Substitutions in a minibinder against the ascorbate-specific PTS system EIIA component

The surface this binder covers is built from helices and loops of the ascorbate-specific PTS system EIIA component from Bacillales. One helix displays leucines among serine, threonine and glutamate side chains, and the loops beside it offer exposed backbone along with isoleucine, tyrosine, histidine and arginine. The 63-residue minibinder meets this surface with a small sheet, a helix and the loop between them.

Target sequence: MLCELLTRDSIQFIDEISTWEEAIRLAAQPLLKDGSIQDSYIQAMIQNVKDIGPYIVIAPDIAIPHSRPENGVNRVGMSFLKCHKPVAFSEKVEHQVRLFFVLAATDNESHLGALSQLTEVLSDPESLQTLLTTDSIEAVLHLIQAKNNQ

Starting binder sequence: MSKEIEIRIAEYNEEKKVFTPAVIVRVGDYELRIALGGNYPYTEEGLKETRKMAERLVELLKQ

Folding the sequences together gives this model.
Amino acid sequence: MLCELLTRDSIQFIDEISTWEEAIRLAAQPLLKDGSIQDSYIQAMIQNVKDIGPYIVIAPDIAIPHSRPENGVNRVGMSFLKCHKPVAFSEKVEHQVRLFFVLAATDNESHLGALSQLTEVLSDPESLQTLLTTDSIEAVLHLIQAKNNQ
Amino acid sequence: MSKEIEIRIAEYNEEKKVFTPAVIVRVGDYELRIALGGNYPYTEEGLKETRKMAERLVELLKQ
Repeated sequence: MLCELLTRDSIQFIDEISTWEEAIRLAAQPLLKDGSIQDSYIQAMIQNVKDIGPYIVIAPDIAIPHSRPENGVNRVGMSFLKCHKPVAFSEKVEHQVRLFFVLAATDNESHLGALSQLTEVLSDPESLQTLLTTDSIEAVLHLIQAKNNQ
Repeated sequence: MSKEIEIRIAEYNEEKKVFTPAVIVRVGDYELRIALGGNYPYTEEGLKETRKMAERLVELLKQ
């Protein structure tokens, strides 16, 4: 499942991004370009963070931007962006993020399915270290494919 | 390194003053806190749906 959502075209490496709003916009661009989401979905993700804080930051270095499908999801998709320099969601050190996984889902079951598989990857220390240190699209794809086949 | 996973649902966030069901996965010295409250409006019905999502995510993670 996860390897079907995350493709070569939806993986990005960027050196520096000045704001968390721009990081969300950039991370979502592959899904906007391929029609998986509408611009309104990106705006909803940003507005949610403004309204209730950086709830999408699930651990130091890691954010999973997402919103409700009614805000502009056309089909299930996921993108990955790694920013070499951490992007600050707040003054707190635990809100510094390098890894952005944008998740778009059309219903709760597909959302939770993708989220559970992503969580399994992110809860493995070796996998997380690979994501934090690699600049290779192939390394990311290989890691995701290996977890799916286990 | 020894790996320990603890999965539970957290319900009220005193600092944000919102009802935010979340799933917590603890791995060694760090934890993943997956808050699901932003997916639904902060109403009684929205919070019920968010709790259902959190419970379902726990089921999927334990499979």

All structures and binding effects described here are computed, not measured. Each mutant is made from the best design so far, called the parent, and compared with it. Substitutions are always in the binder.

Q: On the binder's helix, Arg56 forms a salt bridge with target Glu109 and touches Leu112, while Leu57 rests against target Leu115 and Ser116. What do R56K and L57R do together?

A: They are predicted to weaken binding greatly, and the parent stays. The mutant cannot be placed reliably on the target, so its contacts are unknown. Lysine keeps the charge at position 56, which makes the new charge beside target Leu115 the likelier culprit, though neither substitution is tested alone.

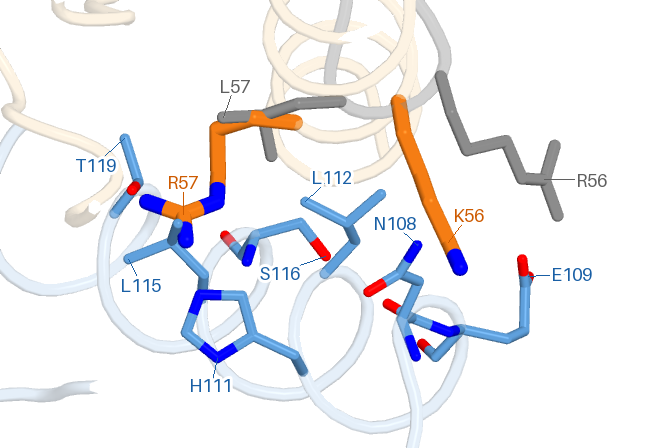
R56K and L57R are overlaid on the parent's pose near target Glu109, Leu112, Leu115 and Ser116, with old side chains gray, new ones orange and target residues blue. Dashes in these pictures mark polar contacts in a single prediction; the text counts only contacts that most of the models share.

Q: Leu32, on the binder's third strand, lies against target Ile58, Leu122 and Ser123. How does L32I fare?

A: Predicted binding is essentially unchanged, so leucine remains. Ile32 keeps the same partners and also reaches target Thr119. The site seems to accept either shape of aliphatic side chain.

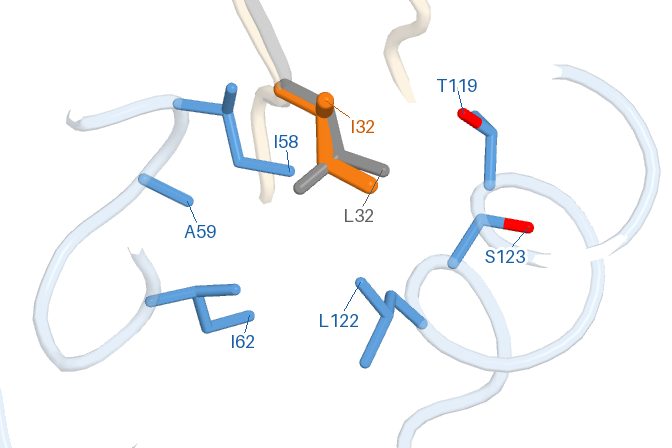
L32I is shown with target Ile58, Thr119, Leu122 and Ser123.

Q: The binder's third-strand Glu31 only grazes target Ile58 and Ala59, and its loop residue Tyr42 has no lasting contact with the target. What follows from E31Q with Y42L?

A: The pair is predicted to impair binding and is dropped. Neither position changes its contacts. Elsewhere, binder Val27 leaves target Ser123, while polar contacts form with target Asp51 and His66. These shifts do not explain the result.

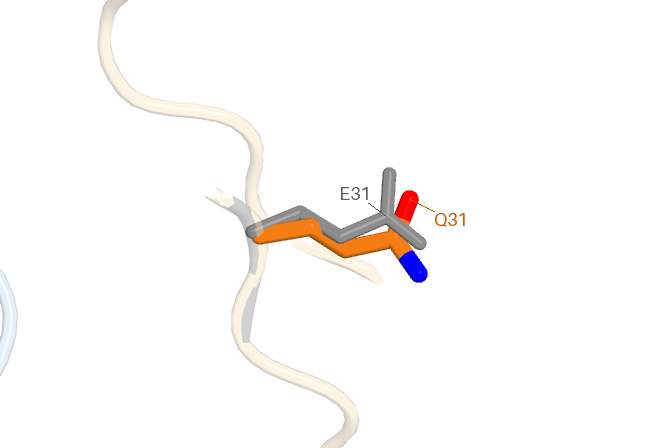
E31Q is shown with no target residue near enough to draw.

Q: Neither Val18 nor Pro21, on the binder's second strand, touches the target consistently. What happens with V18I and P21M?

A: This mutant is predicted to strengthen binding and becomes the parent. Ile18 reaches target Asp51 and Ile52, while Met21 stays out of steady contact. Binder Glu11 now meets target Ile52, and target Asp51 gains a hydrogen bond from binder Asn13 and a salt bridge with binder Lys16, although binder Val27 leaves target Ser123. The larger isoleucine may help seat this side of the sheet, but removing a proline could also make the strand more regular.

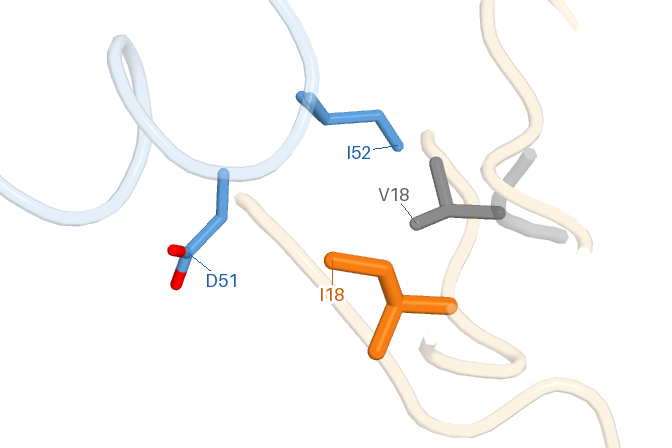
V18I is shown beside target Asp51 and Ile52, with the earlier binder overlaid on the mutant's pose.

Q: Ala35, on the binder's third strand, touches target Tyr55 and hydrogen-bonds through its backbone to target His66. Leu60, on the binder's helix, contacts target Leu112 and Ser116. What is the effect of A35T with L60F?

A: Binding is predicted to stay about level, and neither is kept. Thr35 adds a hydrogen bond to the backbone of target Tyr55, and Phe60 extends to target Glu109 and Gly113. Binder Arg33 also gains contacts, while binder Thr20 loses target Ile52. A busier interface does not necessarily mean better predicted binding.

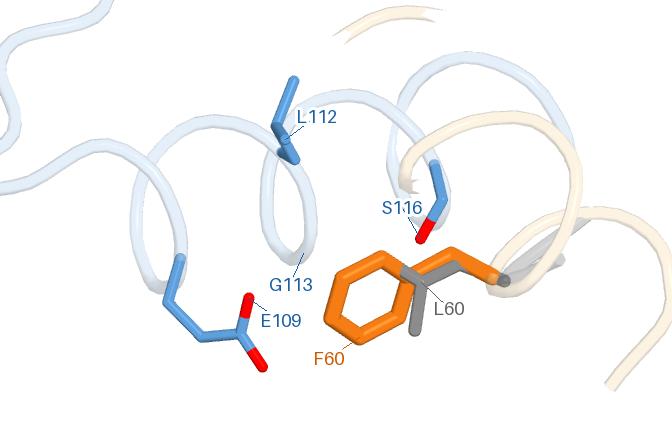
L60F is shown with target Glu109, Leu112, Gly113 and Ser116.

Q: On the binder's first strand, Glu11 leans on target Ile52, and Asn13 hydrogen-bonds to the backbone of target Asp51. What comes of E11K with N13D?

A: Little change in binding is predicted, so the parent stands. Lys11 still touches target Ile52 and now bonds to its backbone, whereas Asp13 only brushes target Asp51. Binder Lys16 picks up a bond to that residue's backbone, and binder Thr20 and Asn39 lose contacts. Gains and losses may cancel.

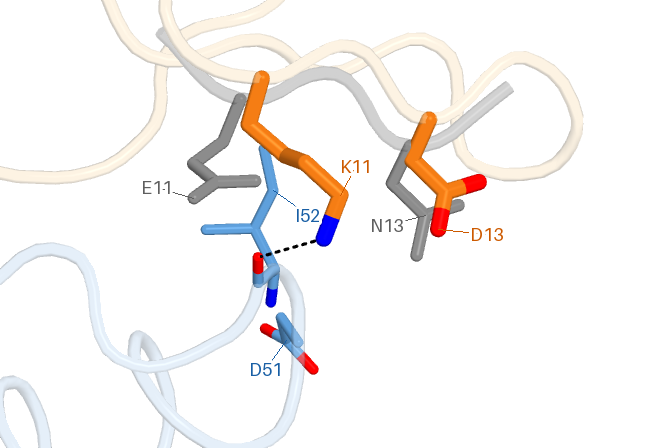
E11K and N13D are shown with target Asp51 and Ile52.

Q: In the loop after the binder's sheet, Leu36 lightly touches target His66, Leu112 and Leu115, and Tyr40 lies against target Arg68. How do L36F and Y40S fare?

A: They are predicted to weaken binding and are discarded. Phe36 presses on target Leu112 and Leu115, and Ser40 hydrogen-bonds to target Arg68. However, binder Gly37 loses its backbone bonds to target His66 and Arg68, and binder Asn39 loses its bond to the backbone of target Asn48. Either substitution could be shifting the loop.

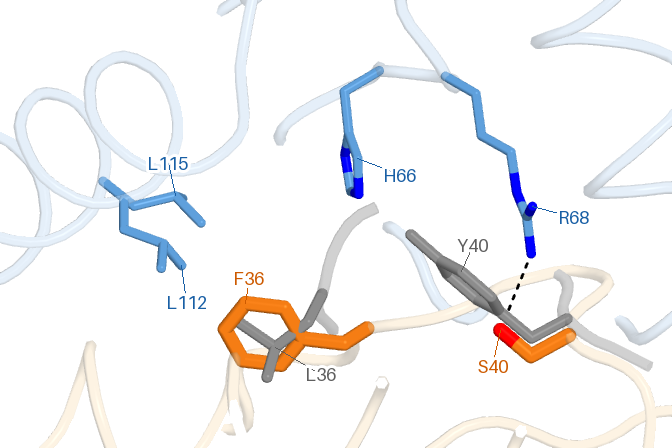
L36F and Y40S are shown with target His66, Arg68, Leu112 and Leu115.

Q: Binder Glu11 contacts target Ile52, and Val25, on the binder's second strand, just reaches target Thr119. What do E11I and V25I bring?

A: The prediction is for much the same binding, and neither is carried forward. Ile11 touches target Tyr55 as well as Ile52, while Ile25 remains marginal. Binder Ile34 and Asn39 gain contacts, but binder Leu60 leaves target Ser116. Extra hydrophobic surface here appears to count for little.

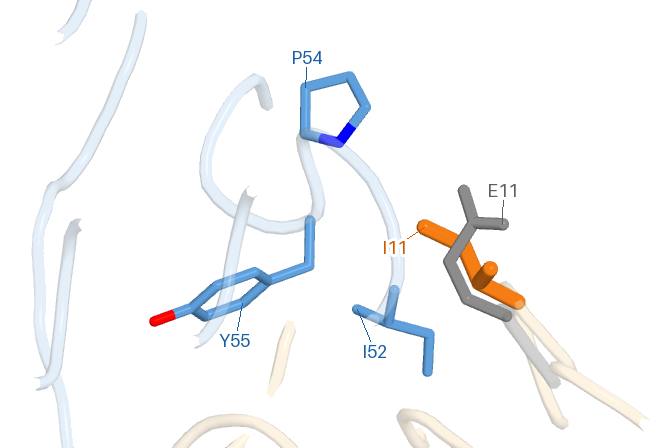
E11I is shown with target Ile52, Pro54 and Tyr55.

Q: In this parent, Leu32 sits against target Leu122 and Ser123, and Glu49 on the binder's helix skims target Asn108. What happens with L32N and E49P?

A: Together they are predicted to impair binding severely, so the parent is retained. Asn32 makes only glancing contacts, Pro49 has no steady partner, and binder Tyr30 comes away from target Ser123 and Leu128. A polar amide probably suits this hydrophobic patch poorly, and proline may also disturb the helix.

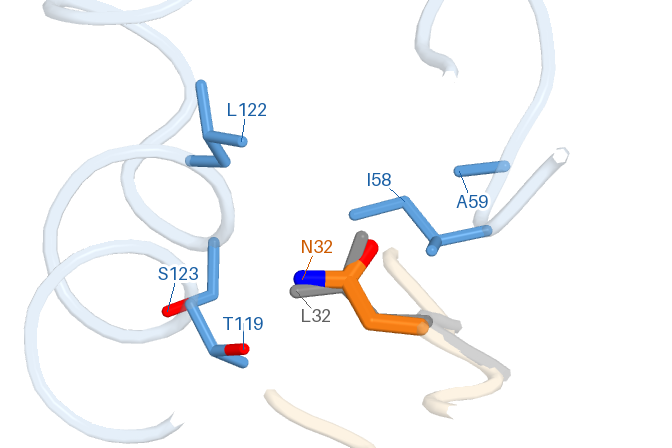
L32N is shown with target Ile58, Ala59, Thr119, Leu122 and Ser123.

Q: Ile34, on the binder's third strand, nestles against target Leu115 and Thr119. What does I34R do?

A: It is predicted to weaken binding sharply and is rejected. No dependable model of the complex emerges, so there are no new contacts to inspect. A long, charged side chain probably cannot replace a compact hydrophobic one here, since burying a charge means stripping away its water.

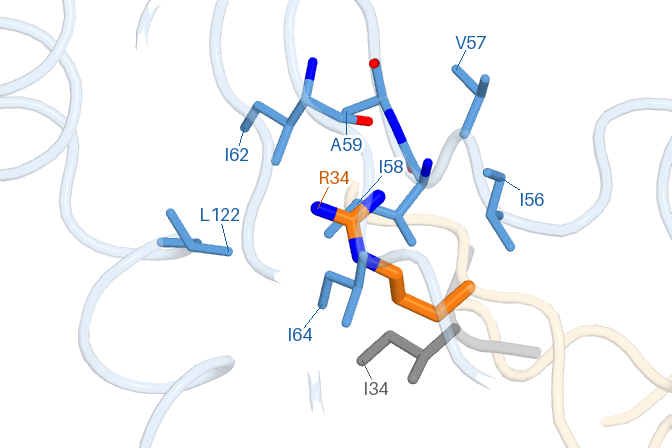
I34R is overlaid on the parent's pose near target Ile56, Ile58, Ile62, Ile64 and Leu122.

Q: The binder's loop residue Asn39 hydrogen-bonds to target Asn48 and touches both it and Ile52. Leu61, on the binder's helix, contacts target Ser116 and Thr119. What results from N39F with L61F?

A: This mutant is predicted to impair binding greatly and is set aside. Phe39 touches only target Asn48, without the hydrogen bonds, while Phe61 keeps the leucine's partners. Either ring may be too bulky for its site, and this mutant cannot tell them apart.

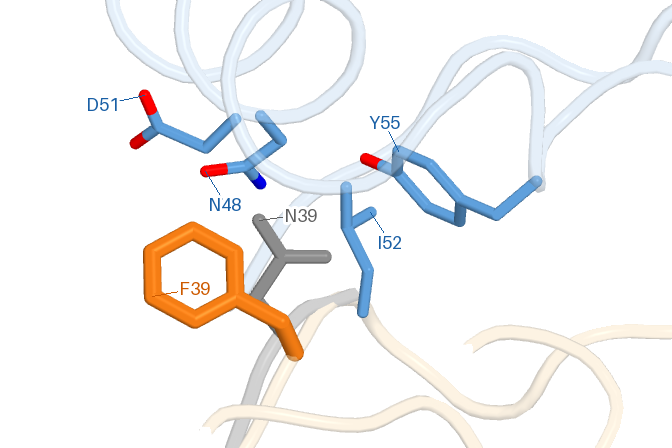
N39F is shown with target Asn48, Asp51, Ile52 and Tyr55.

Q: What about N39V alone, replacing the same asparagine that bonds to target Asn48 and touches Ile52?

A: Valine is predicted to improve binding, and this mutant is the new parent. Val39 fits against target Asn48, Ile52 and Tyr55. The backbone of binder Gly37 switches its hydrogen bond from target His66 to His111, and binder Glu49 bonds to target Asn108. Compact hydrophobic packing seems to be worth more here than the asparagine's hydrogen bonds.

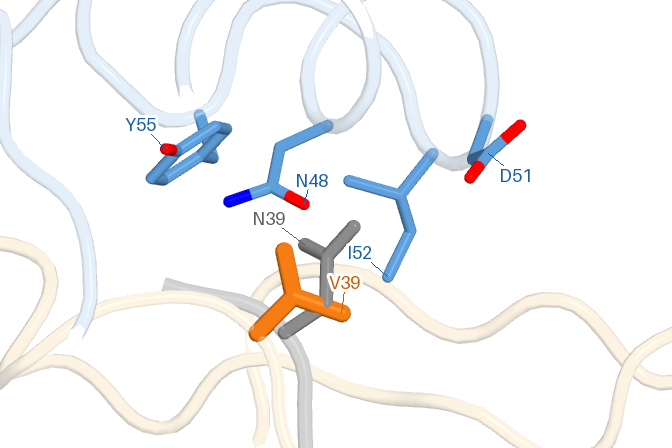
N39V is shown with target Asn48, Asp51, Ile52 and Tyr55.

Q: Met53, on the binder's helix, lies across target Asn108 and Leu112. How does M53K fare?

A: Lysine is predicted to weaken binding, so methionine stays. Lys53 keeps target Asn108 but loses Leu112, and the hydrogen bonds just gained by binder Gly37 and Glu49 disappear. Although the side chains are similar in length, a charged tip is probably a poorer cover for leucine.

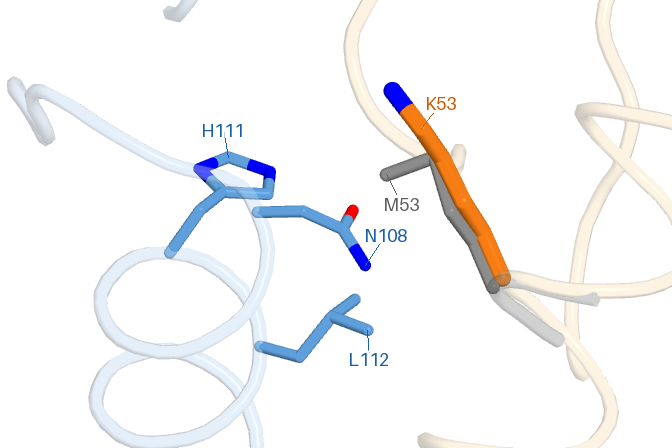
M53K is shown with target Asn108, His111 and Leu112.

Q: Binder Leu32 now contacts target Ile58, Leu122 and Ser123. What does L32N do by itself?

A: It is predicted to impair binding and is not kept. Asn32 merely brushes target Ile58, Ala59 and Ser123, and binder Ile18 and Leu61 lose contact with target Asp51 and Thr119, respectively. Since isoleucine is tolerated and asparagine is of similar size, hydrophobic character appears to be what matters.

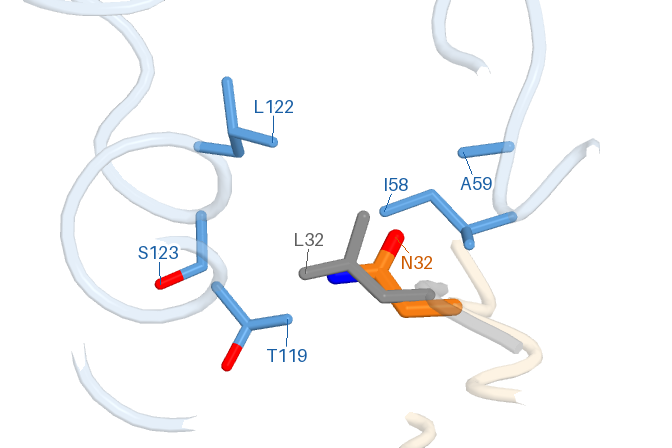
L32N is shown among target Ile58, Ala59, Leu122 and Ser123.

Q: Lys3, in a loop at the start of the binder, forms a salt bridge with target Glu120. What is the effect of K3Y?

A: Predicted binding hardly moves, and lysine remains. Tyr3 trades the salt bridge for a hydrogen bond to target Ser123, suggesting that this charge pair is replaceable.

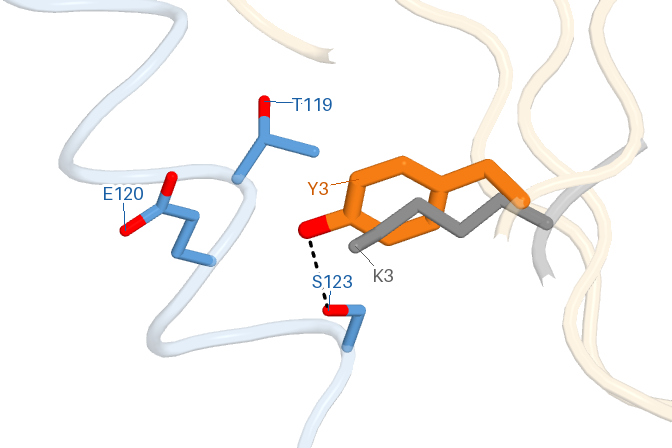
K3Y is shown with target Thr119, Glu120 and Ser123.

Q: Tyr30, on the binder's third strand, bonds to the backbone of target Leu122 and touches Ser123 and Leu128. Binder Leu36 only grazes target His66, His111, Leu112 and Leu115. What follows from Y30I with L36V?

A: The pair is predicted to strengthen binding, and both pass into the parent. Ile30 rests on target Ser123 and Pro125, and Val36 settles on target Leu112. Binder Val27 regains target Ser123, while binder Ala35 leaves target Tyr55. Smaller, branched side chains may let the surfaces fit more closely, though neither substitution can take the credit alone.

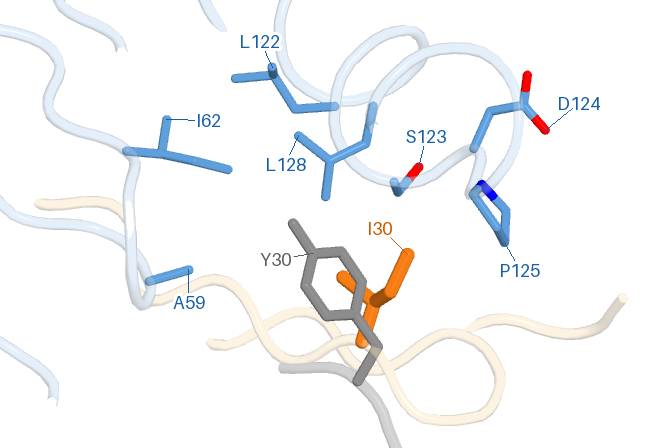
Y30I is shown with target Leu122, Ser123, Pro125 and Leu128.

Q: Phe19, on the binder's second strand, has only faint contact with target Ile52. What happens with F19L?

A: The substitution is predicted to weaken binding and is dropped. Leu19 is just as marginal, but contacts change elsewhere. Binder Ala35 and Gly37 lose backbone bonds to target His66 and Arg68, respectively, and binder Val36 leaves target Leu112. New contacts, including a salt bridge from binder Glu49 to target Arg68, apparently do not compensate. The ring may support the binder's loop from within.

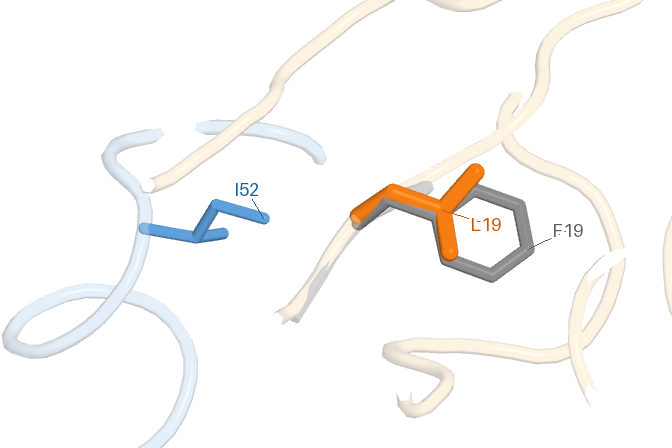
F19L is shown beside target Ile52.

Q: Binder Glu31 still only skims target Ile58 and Ala59. What does E31N do?

A: It is predicted to leave binding about the same, so the parent holds. Asn31 makes the same faint contacts, and the charge seems dispensable. This hints that Y42L lies behind the earlier result with E31Q, though both the amide and the parent differ.

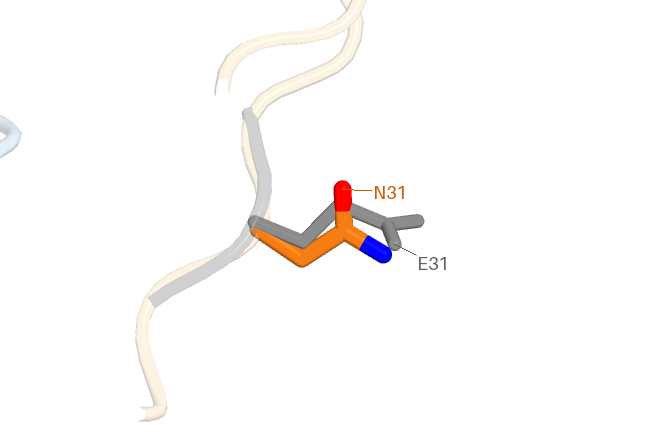
E31N is shown without target residues, as none lies close enough.

Q: Leu57, on the binder's helix, rests against target Leu115 and Ser116. How does L57K fare?

A: Lysine is predicted to impair binding severely, and leucine stays. Lys57 hydrogen-bonds to target Thr119 but gives up the leucine's packing, and binder Leu60 loses target Ser116. As with the mutant containing L57R, the likely problem is a charge where the target offers a hydrophobic partner.

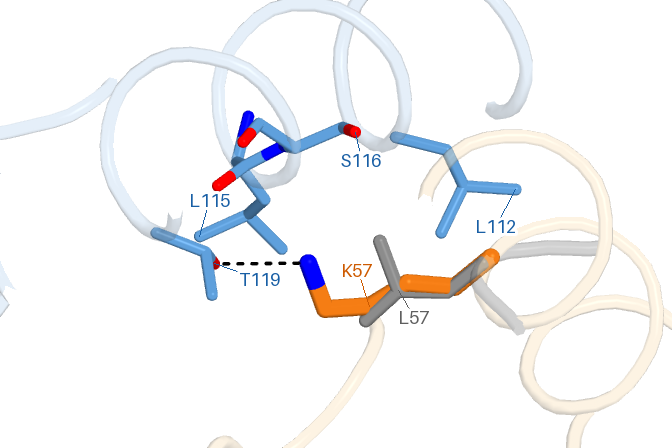
L57K is shown with target Leu112, Leu115, Ser116 and Thr119.

The best design overall carries V18I, P21M, Y30I, L36V and N39V. Together they are predicted to improve binding greatly over the start, and the interface is modelled with confidence.

Final binder sequence: MSKEIEIRIAEYNEEKKIFTMAVIVRVGDIELRIAVGGVYPYTEEGLKETRKMAERLVELLKQ

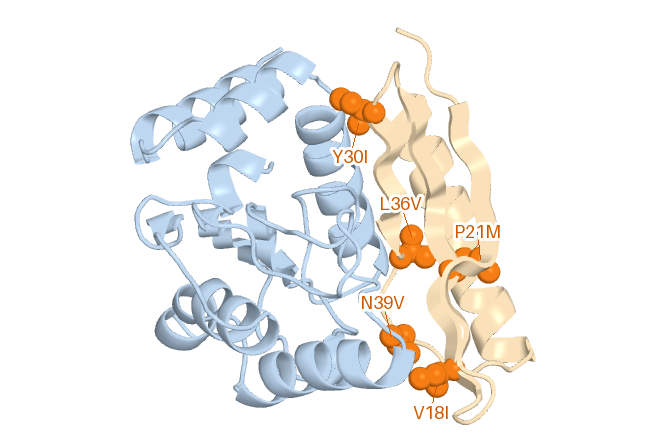
The whole final complex is shown with the target pale blue, the binder pale orange and the side chains that differ from the start as orange spheres.

The predictions favor a hydrophobic center laid along the target helix that runs from Asn108 to Ser123. From the binder's sheet, leucine or isoleucine at position 32 covers target Ile58 and Leu122, and Ile34 meets target Leu115 and Thr119. From the binder's helix, Met53 and Leu57 cover target Leu112 and Leu115, flanked by binder Leu60 and Leu61 and by the salt bridge from binder Arg56 to target Glu109. Alongside, the backbone of binder Arg33, Ala35 and Gly37 hydrogen-bonds to target Ile58, His66, Arg68 and His111.

Around this center, the predictions favor compact, branched side chains on the binder: Val39 against target Asn48, Ile52 and Tyr55, Ile18 (tested with Met21) by target Asp51 and Ile52, and the pair Ile30 and Val36 by target Pro125 and Leu112. They also favor keeping binder Phe19 despite its slight contact, while binder positions 3, 11 and 31 allow some variety. The changes they argue against are positive charges at binder positions 34, 53 and 57, asparagine at 32 and, on the evidence of paired substitutions only, phenylalanine at 36, 39 or 61, serine at 40, leucine at 42 and proline at 49.